Target, a ferredoxin from Gloeobacter (possibly a single domain of it): MDGSQPAGSVQDQMWRCIDLCLSAHHMCLATAMHRIELGGEAADLAQVRLLLDCAELCQTHANLMSRQSEFHVRVSPLCAEACNRAATACEMLKDDPQAQACAKACRLASESCEKMTYAGSALGATA

Starting binder, a nanobody (VHH): QVQLVESGGGLVQAGGSLRLSCAASGYTSSVKAYGWFRQAPGKEREGVAAMVVRSGSTLYADSVKGRFTISRDKGKNTVYLQMDSLKPEDTATYYCAAIFLLPGGLTEPQWGQGTQVTVSS

Structure prediction before any mutation:
Amino acid sequence: MDGSQPAGSVQDQMWRCIDLCLSAHHMCLATAMHRIELGGEAADLAQVRLLLDCAELCQTHANLMSRQSEFHVRVSPLCAEACNRAATACEMLKDDPQAQACAKACRLASESCEKMTYAGSALGATA
Amino acid sequence: QVQLVESGGGLVQAGGSLRLSCAASGYTSSVKAYGWFRQAPGKEREGVAAMVVRSGSTLYADSVKGRFTISRDKGKNTVYLQMDSLKPEDTATYYCAAIFLLPGGLTEPQWGQGTQVTVSS
Repeated sequence: MDGSQPAGSVQDQMWRCIDLCLSAHHMCLATAMHRIELGGEAADLAQVRLLLDCAELCQTHANLMSRQSEFHVRVSPLCAEACNRAATACEMLKDDPQAQACAKACRLASESCEKMTYAGSALGATA
Repeated sequence: QVQLVESGGGLVQAGGSLRLSCAASGYTSSVKAYGWFRQAPGKEREGVAAMVVRSGSTLYADSVKGRFTISRDKGKNTVYLQMDSLKPEDTATYYCAAIFLLPGGLTEPQWGQGTQVTVSS
């Protein structure tokens, strides 16, 4: 049942954040190609670029967390911002199941990144 | 700048409950998260619970998970820490903190003055 038992909320949150960022990474890449395939306003350069930027930041952030790099805390708020913007861009395609799934993945990743940024600071903010 | 004033601390027997309050005023619109920290004599200050303002998401230290609950008033100027099933090892000065995002992705807490919680066996 509880193989991990309450092993520190921060460590559990970090592994969850890694998983969510990797999922958002894959969804952003797939959705960028999907928007290009749709064409027209869906393939707007700024929107496609945003998804590609978000995918790159998500992968970088996940890698930093996986190796416990001190830099992950400083990348996390940027990753959260990119994910929020990507989610908004995807939500604009209201009748598109692929885009809506990407938006959900990005919202979850953003929320997790914010927890890593602010709750991690709070739980680890010691003199 | 925000001002944080904690209240609600006191003496309680093991197994009991307390509810801490943190009244926030000033530039609260800039706060990214609120947290509760504690420091026992001879120990480092440790984070206990935190709440992200935008999403309402919470995170807890393992030592208090399931026993403590952080919450925020609907008016959003008061943060609470409900502490149930208290243990002697929860004895500490409890601080409220407002967490800000600084340039370069750094975060920095601004602290209240603290309120004492003493749990007797």

The site was largely helical. Target Tyr118 lay against binder Lys32 and Ala33 in CDR1, Val52 in CDR2, and Leu101 and Thr107 in CDR3. CDR2 also followed the target from Ser110 to Leu123, while CDR3 reached target Arg74 and Pro77. Numbering is sequential along each chain, not by an antibody scheme.

All structures and effects described here were predicted by computation and assessed at the interface, not measured. Each step was compared with the parent sequence, the best design so far, and its replacements were kept only if they improved on it.

Step 1 made two CDR3 replacements, G104R and T107N. The Gly104 backbone had hydrogen-bonded to target Arg74, while Thr107 had rested on target Tyr118 and hydrogen-bonded to Ser121. Predicted affinity decreased. Arg104 only grazed Arg74, Asn107 found no lasting partner, and binder Leu106 shifted from Arg74 to target Thr117 and Tyr118. Repulsion between the arginines or the loss of threonine's contacts could have been responsible.

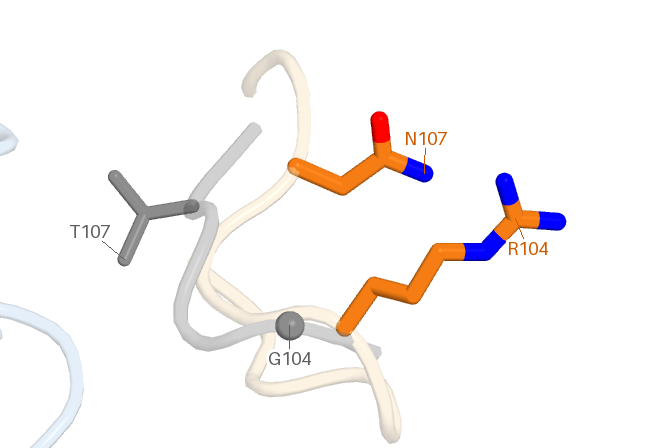
G104R and T107N, with the old binder overlaid on the new pose: old side chains are gray, new ones orange, and target residues blue, though none is near enough to appear here. In every panel, a dashed line is a polar contact in that particular model; only those that persist from model to model count as bonds in the text.

Step 2 combined K32R and V52I. Both original residues had touched target Tyr118, and Val52 also met Glu114. The modelled interface was essentially unchanged. These conservative replacements preserved charge, hydrophobicity and the existing contacts, and the longer Ile52 reached target Lys115 without evident benefit.

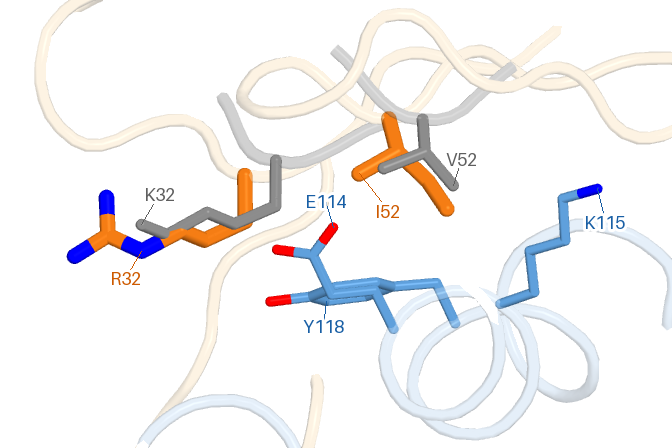
K32R and V52I beside target Glu114, Lys115 and Tyr118.

In step 3, R54L replaced a CDR2 arginine that had formed a salt bridge with target Glu114 and a hydrogen bond with Ser110. Predicted affinity decreased. Leu54 made only marginal contact with Glu114. Leucine has neither a charge nor a side-chain hydrogen-bond donor, so it was probably a poor match for this polar, acidic patch.

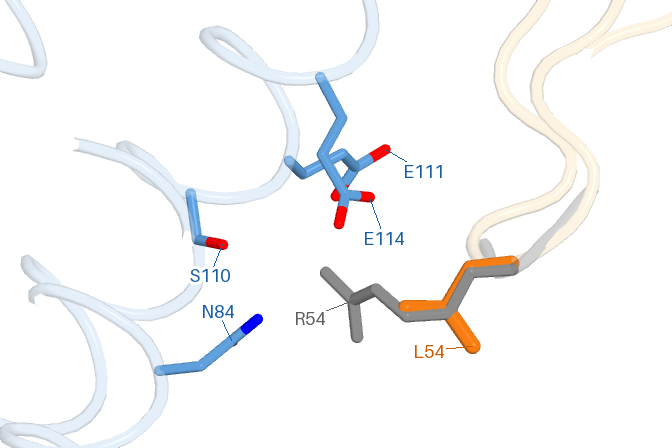
R54L with target Asn84, Ser110, Glu111 and Glu114.

Step 4 paired R54Y with G105I. Arg54 had engaged target Ser110 and Glu114, while Gly105 in CDR3 had skimmed target Val73, Arg74 and Pro77. The modelled interface deteriorated sharply. The binder could no longer be placed reliably, so no new contacts could be read. Losing the salt bridge and restricting a flexible loop position may both have contributed.

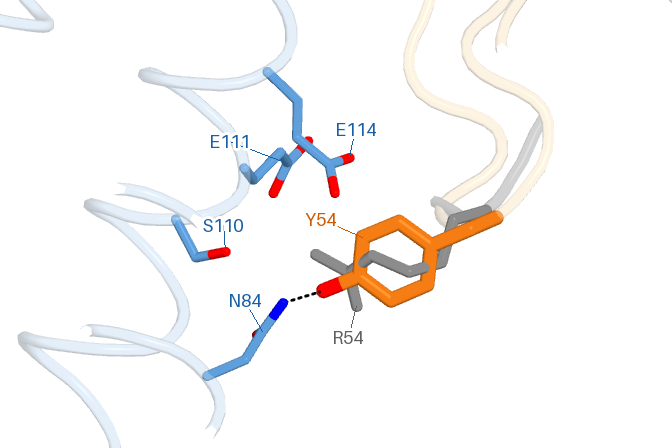
R54Y near target Asn84, Ser110, Glu111 and Glu114.

Step 5 introduced I99D in CDR3, where isoleucine had lain against target Ala122. A large decrease in predicted affinity followed, and no dependable binding arrangement emerged. The likely cost was shielding a carboxylate from water beside an alanine, which offers no compensating charge.

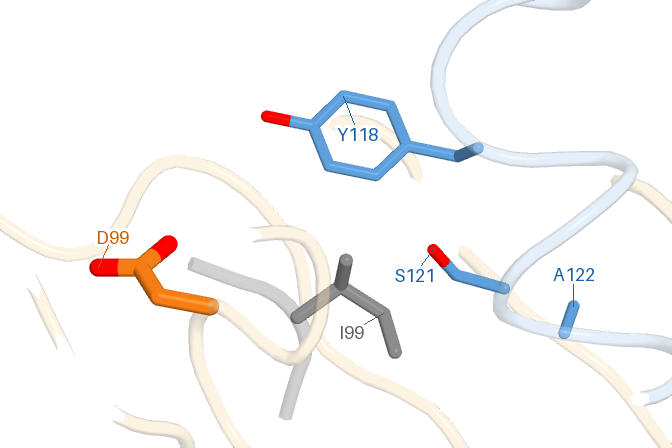
I99D with target Tyr118, Ser121 and Ala122.

Step 6 joined I99T with T107D. Ile99 had contacted target Ala122, and Thr107 had contacted target Tyr118 and Ser121. The modelled interface deteriorated. Thr99 met Ser121 and hydrogen-bonded to the Ala122 backbone, but Asp107 hardly reached Ser121, and binder Leu106 again left target Arg74. The resemblance to step 1 cast suspicion on position 107, although neither step isolated it.

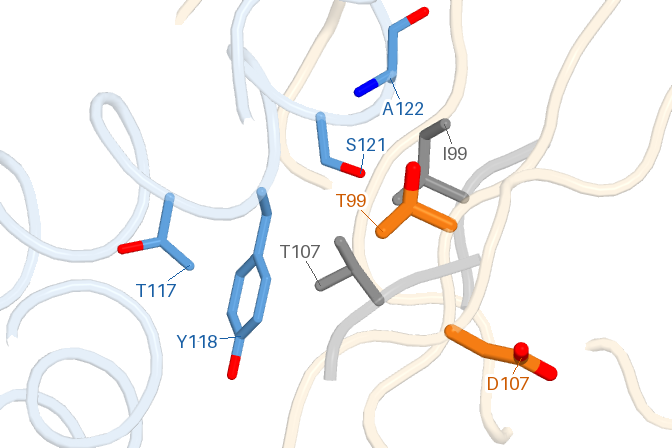
I99T and T107D among target Thr117, Tyr118, Ser121 and Ala122.

Step 7 made A50I and R54M in CDR2. Ala50 had sat against target Ala119, and Arg54 had bonded to target Ser110 and Glu114. Predicted affinity decreased. Ile50 met target Tyr118 and Ala122 instead, Met54 scarcely touched Glu114, and binder Leu59 exchanged target Lys115 for Val10. The missing salt bridge could account for the result, leaving the effect of extra bulk at position 50 unresolved.

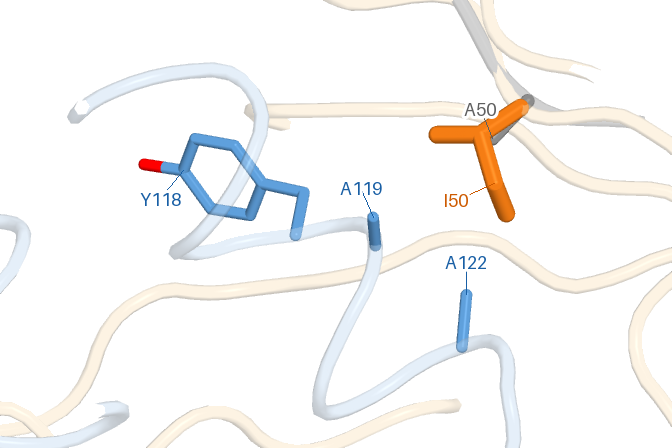
A50I beside target Tyr118, Ala119 and Ala122.

In step 8, T107P replaced the threonine that lay on target Tyr118 and hydrogen-bonded to Ser121. Predicted affinity held about level. Pro107 gave up the hydrogen bond but retained Tyr118 and added target Val73. Nonpolar contact here may therefore matter more than the bond itself, consistent with Asn107 and Asp107 both having lost Tyr118.

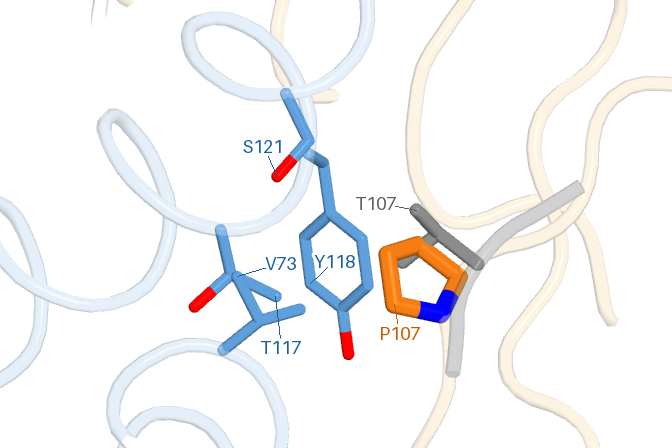
T107P with target Val73, Thr117, Tyr118 and Ser121.

Step 9 tested G105Y at the glycine that lightly brushed target Val73, Arg74 and Pro77. The modelled interface was neither better nor worse to any clear degree. Tyr105 settled against target Arg74, Pro77 and Leu78, while binder Arg54 lost its hydrogen bond to target Ser110. There was apparently room for a ring, but covering more surface brought no net gain.

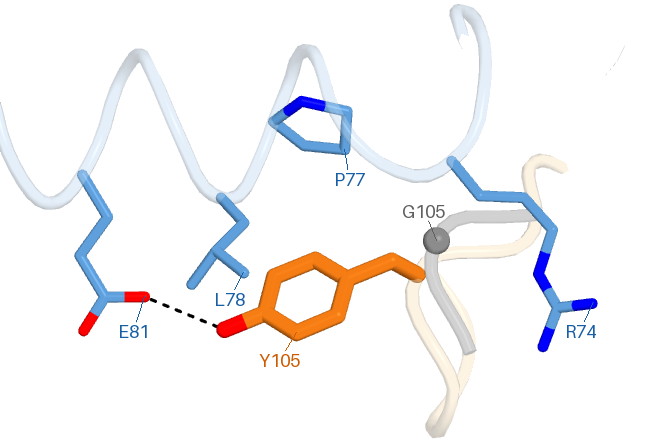
G105Y alongside target Arg74, Pro77, Leu78 and Glu81.

Step 10, R54E, reversed the charge of the residue bonded to target Ser110 and Glu114. Predicted affinity decreased. Glu54 placed its carboxylate close to that of Glu114, presumably turning an attraction into a repulsion.

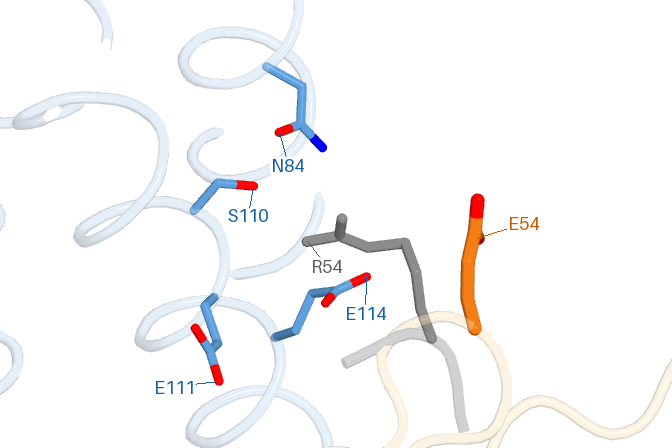
R54E with target Asn84, Ser110, Glu111 and Glu114.

Step 11 brought in K32H and R54H. Lys32 had leaned on target Tyr118, and Arg54 had paired with target Glu114 and Ser110. The modelled interface deteriorated severely, leaving the binder's position uncertain. Histidine is shorter than either original residue and mostly uncharged at neutral pH, so it may have failed to stand in at one or both sites.

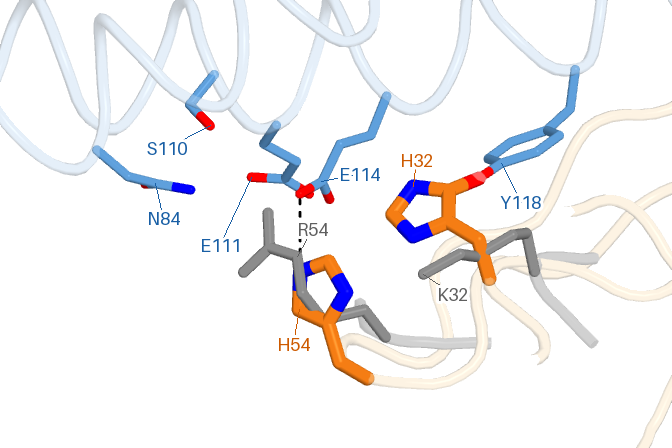
K32H and R54H near target Asn84, Ser110, Glu111, Glu114 and Tyr118.

Step 12 combined L59T in CDR2 with P109Q in CDR3. Leu59 had touched target Lys115, Ala119 and Leu123, whereas Pro109 had no consistent target contact. Predicted affinity increased, and both replacements entered the parent sequence. Gln109 hydrogen-bonded to the backbone and side chain of target Ser121. Thr59 kept Ala119 and Leu123, and binder Arg54 lost its bond to target Ser110. The glutamine amide's new bonds offered a plausible explanation, but neither replacement was tested alone.

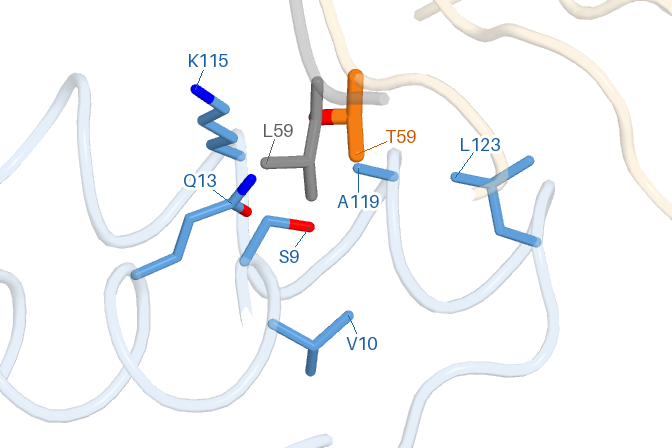
L59T with target Ser9, Val10, Gln13, Lys115, Ala119 and Leu123.

Step 13 made K32R and A33P at neighboring CDR1 positions, both previously in contact with target Tyr118. Predicted affinity decreased steeply, and the complex had no trustworthy geometry. Since Arg32 had been tolerated in step 2, proline was the likelier cause, perhaps because it constrains the backbone and removes an amide hydrogen.

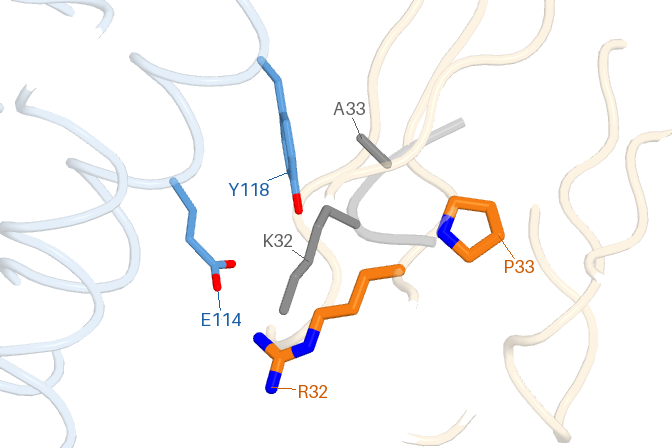
K32R and A33P beside target Glu114 and Tyr118.

Step 14 paired V52H with L101F. Val52 had contacted target Glu114 and Tyr118, and Leu101 had contacted target Pro77 and Tyr118. The result was a large deterioration of the modelled interface. No reliable placement remained to inspect. One or both rings may have crowded the space around Tyr118, where aliphatic side chains had fitted.

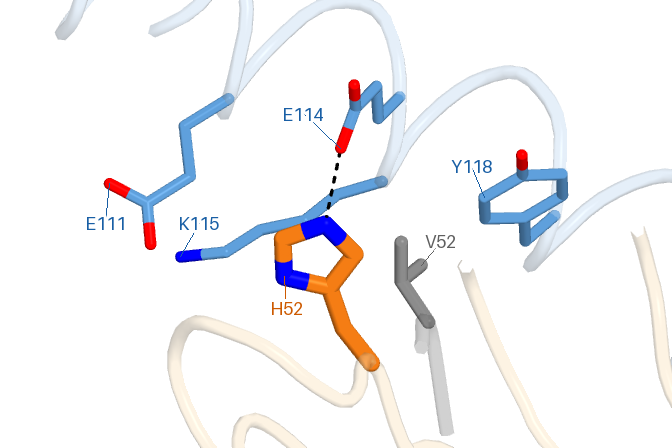
V52H near target Glu111, Glu114, Lys115 and Tyr118.

In step 15, I99V shortened the side chain facing target Ala122 by one carbon. The modelled interface improved, and Val99 joined the parent sequence. Valine touched both target Ser121 and Ala122. Binder Ala50, Gln109 and Trp111 gained contacts with target Leu123, Ala125 and Thr126, respectively, while binder Phe37 lost Ala122 and Thr59 lost target Ala119. A smaller residue that was still hydrophobic may have let the end of the target helix settle differently against the binder.

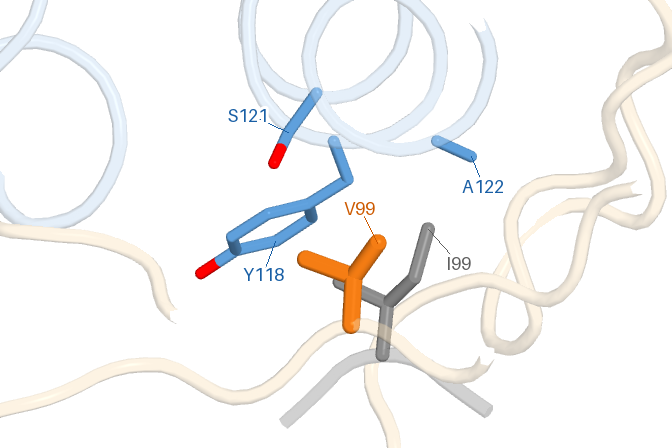
I99V with target Tyr118, Ser121 and Ala122.

Step 16 tested R54T. In the current parent sequence, Arg54 formed salt bridges with target Glu81 and Glu114 and lay against Asn84. Predicted affinity decreased. Thr54 managed a hydrogen bond to Glu114, and binder Trp111 lost target Thr126. A short, neutral side chain apparently could not substitute for a long cation spanning both glutamates.

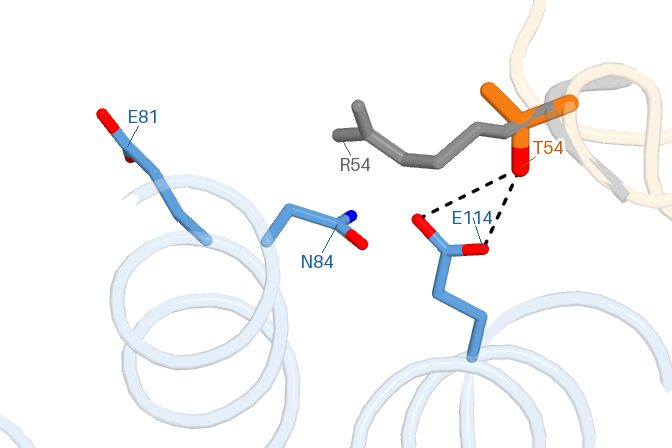
R54T beside target Glu81, Asn84 and Glu114.

Step 17 introduced S55Y and L106Y. Ser55 had touched target Glu111, and Leu106 had rested on target Arg74. Predicted affinity increased, and both replacements were kept. Tyr55 lay across target Ser110, Glu111 and Glu114 and hydrogen-bonded to Ser110, while Tyr106 stayed on Arg74 and added a hydrogen bond to it. Binder Ser57 also gained a hydrogen bond to target Glu111. Tyrosine's broad ring and hydroxyl probably suited these polar surfaces, though the contribution of each replacement remained unknown.

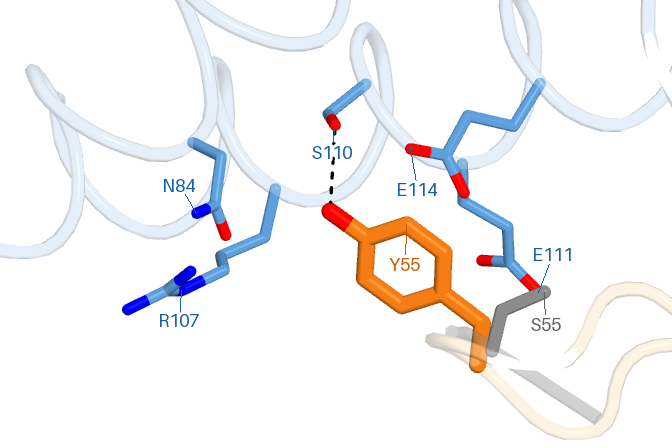
S55Y with target Asn84, Arg107, Ser110, Glu111 and Glu114.

The best design overall carried S55Y, L59T, I99V, L106Y and P109Q. Its interface was modelled with confidence and was greatly improved over the start.

Final binder: QVQLVESGGGLVQAGGSLRLSCAASGYTSSVKAYGWFRQAPGKEREGVAAMVVRYGSTTYADSVKGRFTISRDKGKNTVYLQMDSLKPEDTATYYCAAVFLLPGGYTEQQWGQGTQVTVSS

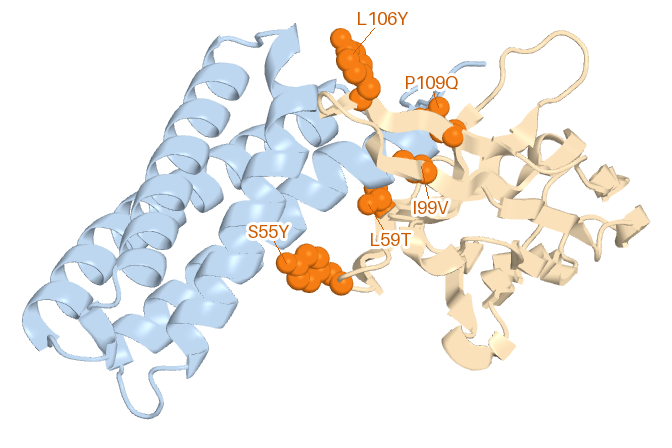
The whole final complex, with the target pale blue, the binder pale orange, and side chains that differ from the start as orange spheres.

Taken together, the predictions favored a binder that surrounds target Tyr118 with the nonpolar parts of Lys32, Ala33, Val99, Leu101 and Thr107. Binder position 99 did best with a compact hydrophobic residue against target Ser121 and Ala122, and position 107 accepted threonine or proline, both of which maintained contact with Tyr118. At binder position 54 they favored arginine, long and positive enough to pair with target Glu81 and Glu114. Every design lacking it had lower predicted affinity.

Around this core, the predictions favored side chains that both pack and hydrogen-bond: binder Tyr55 at target Ser110, Tyr106 at target Arg74, and Gln109 at target Ser121, accompanied by Thr59 against target Leu123. Support for these came only from paired replacements. The predictions disfavored negative charge at binder positions 54 and 99. With less certainty, since other changes accompanied them, they also argued against asparagine or aspartate at 107, proline at 33, and aromatic rings at 52 and 101.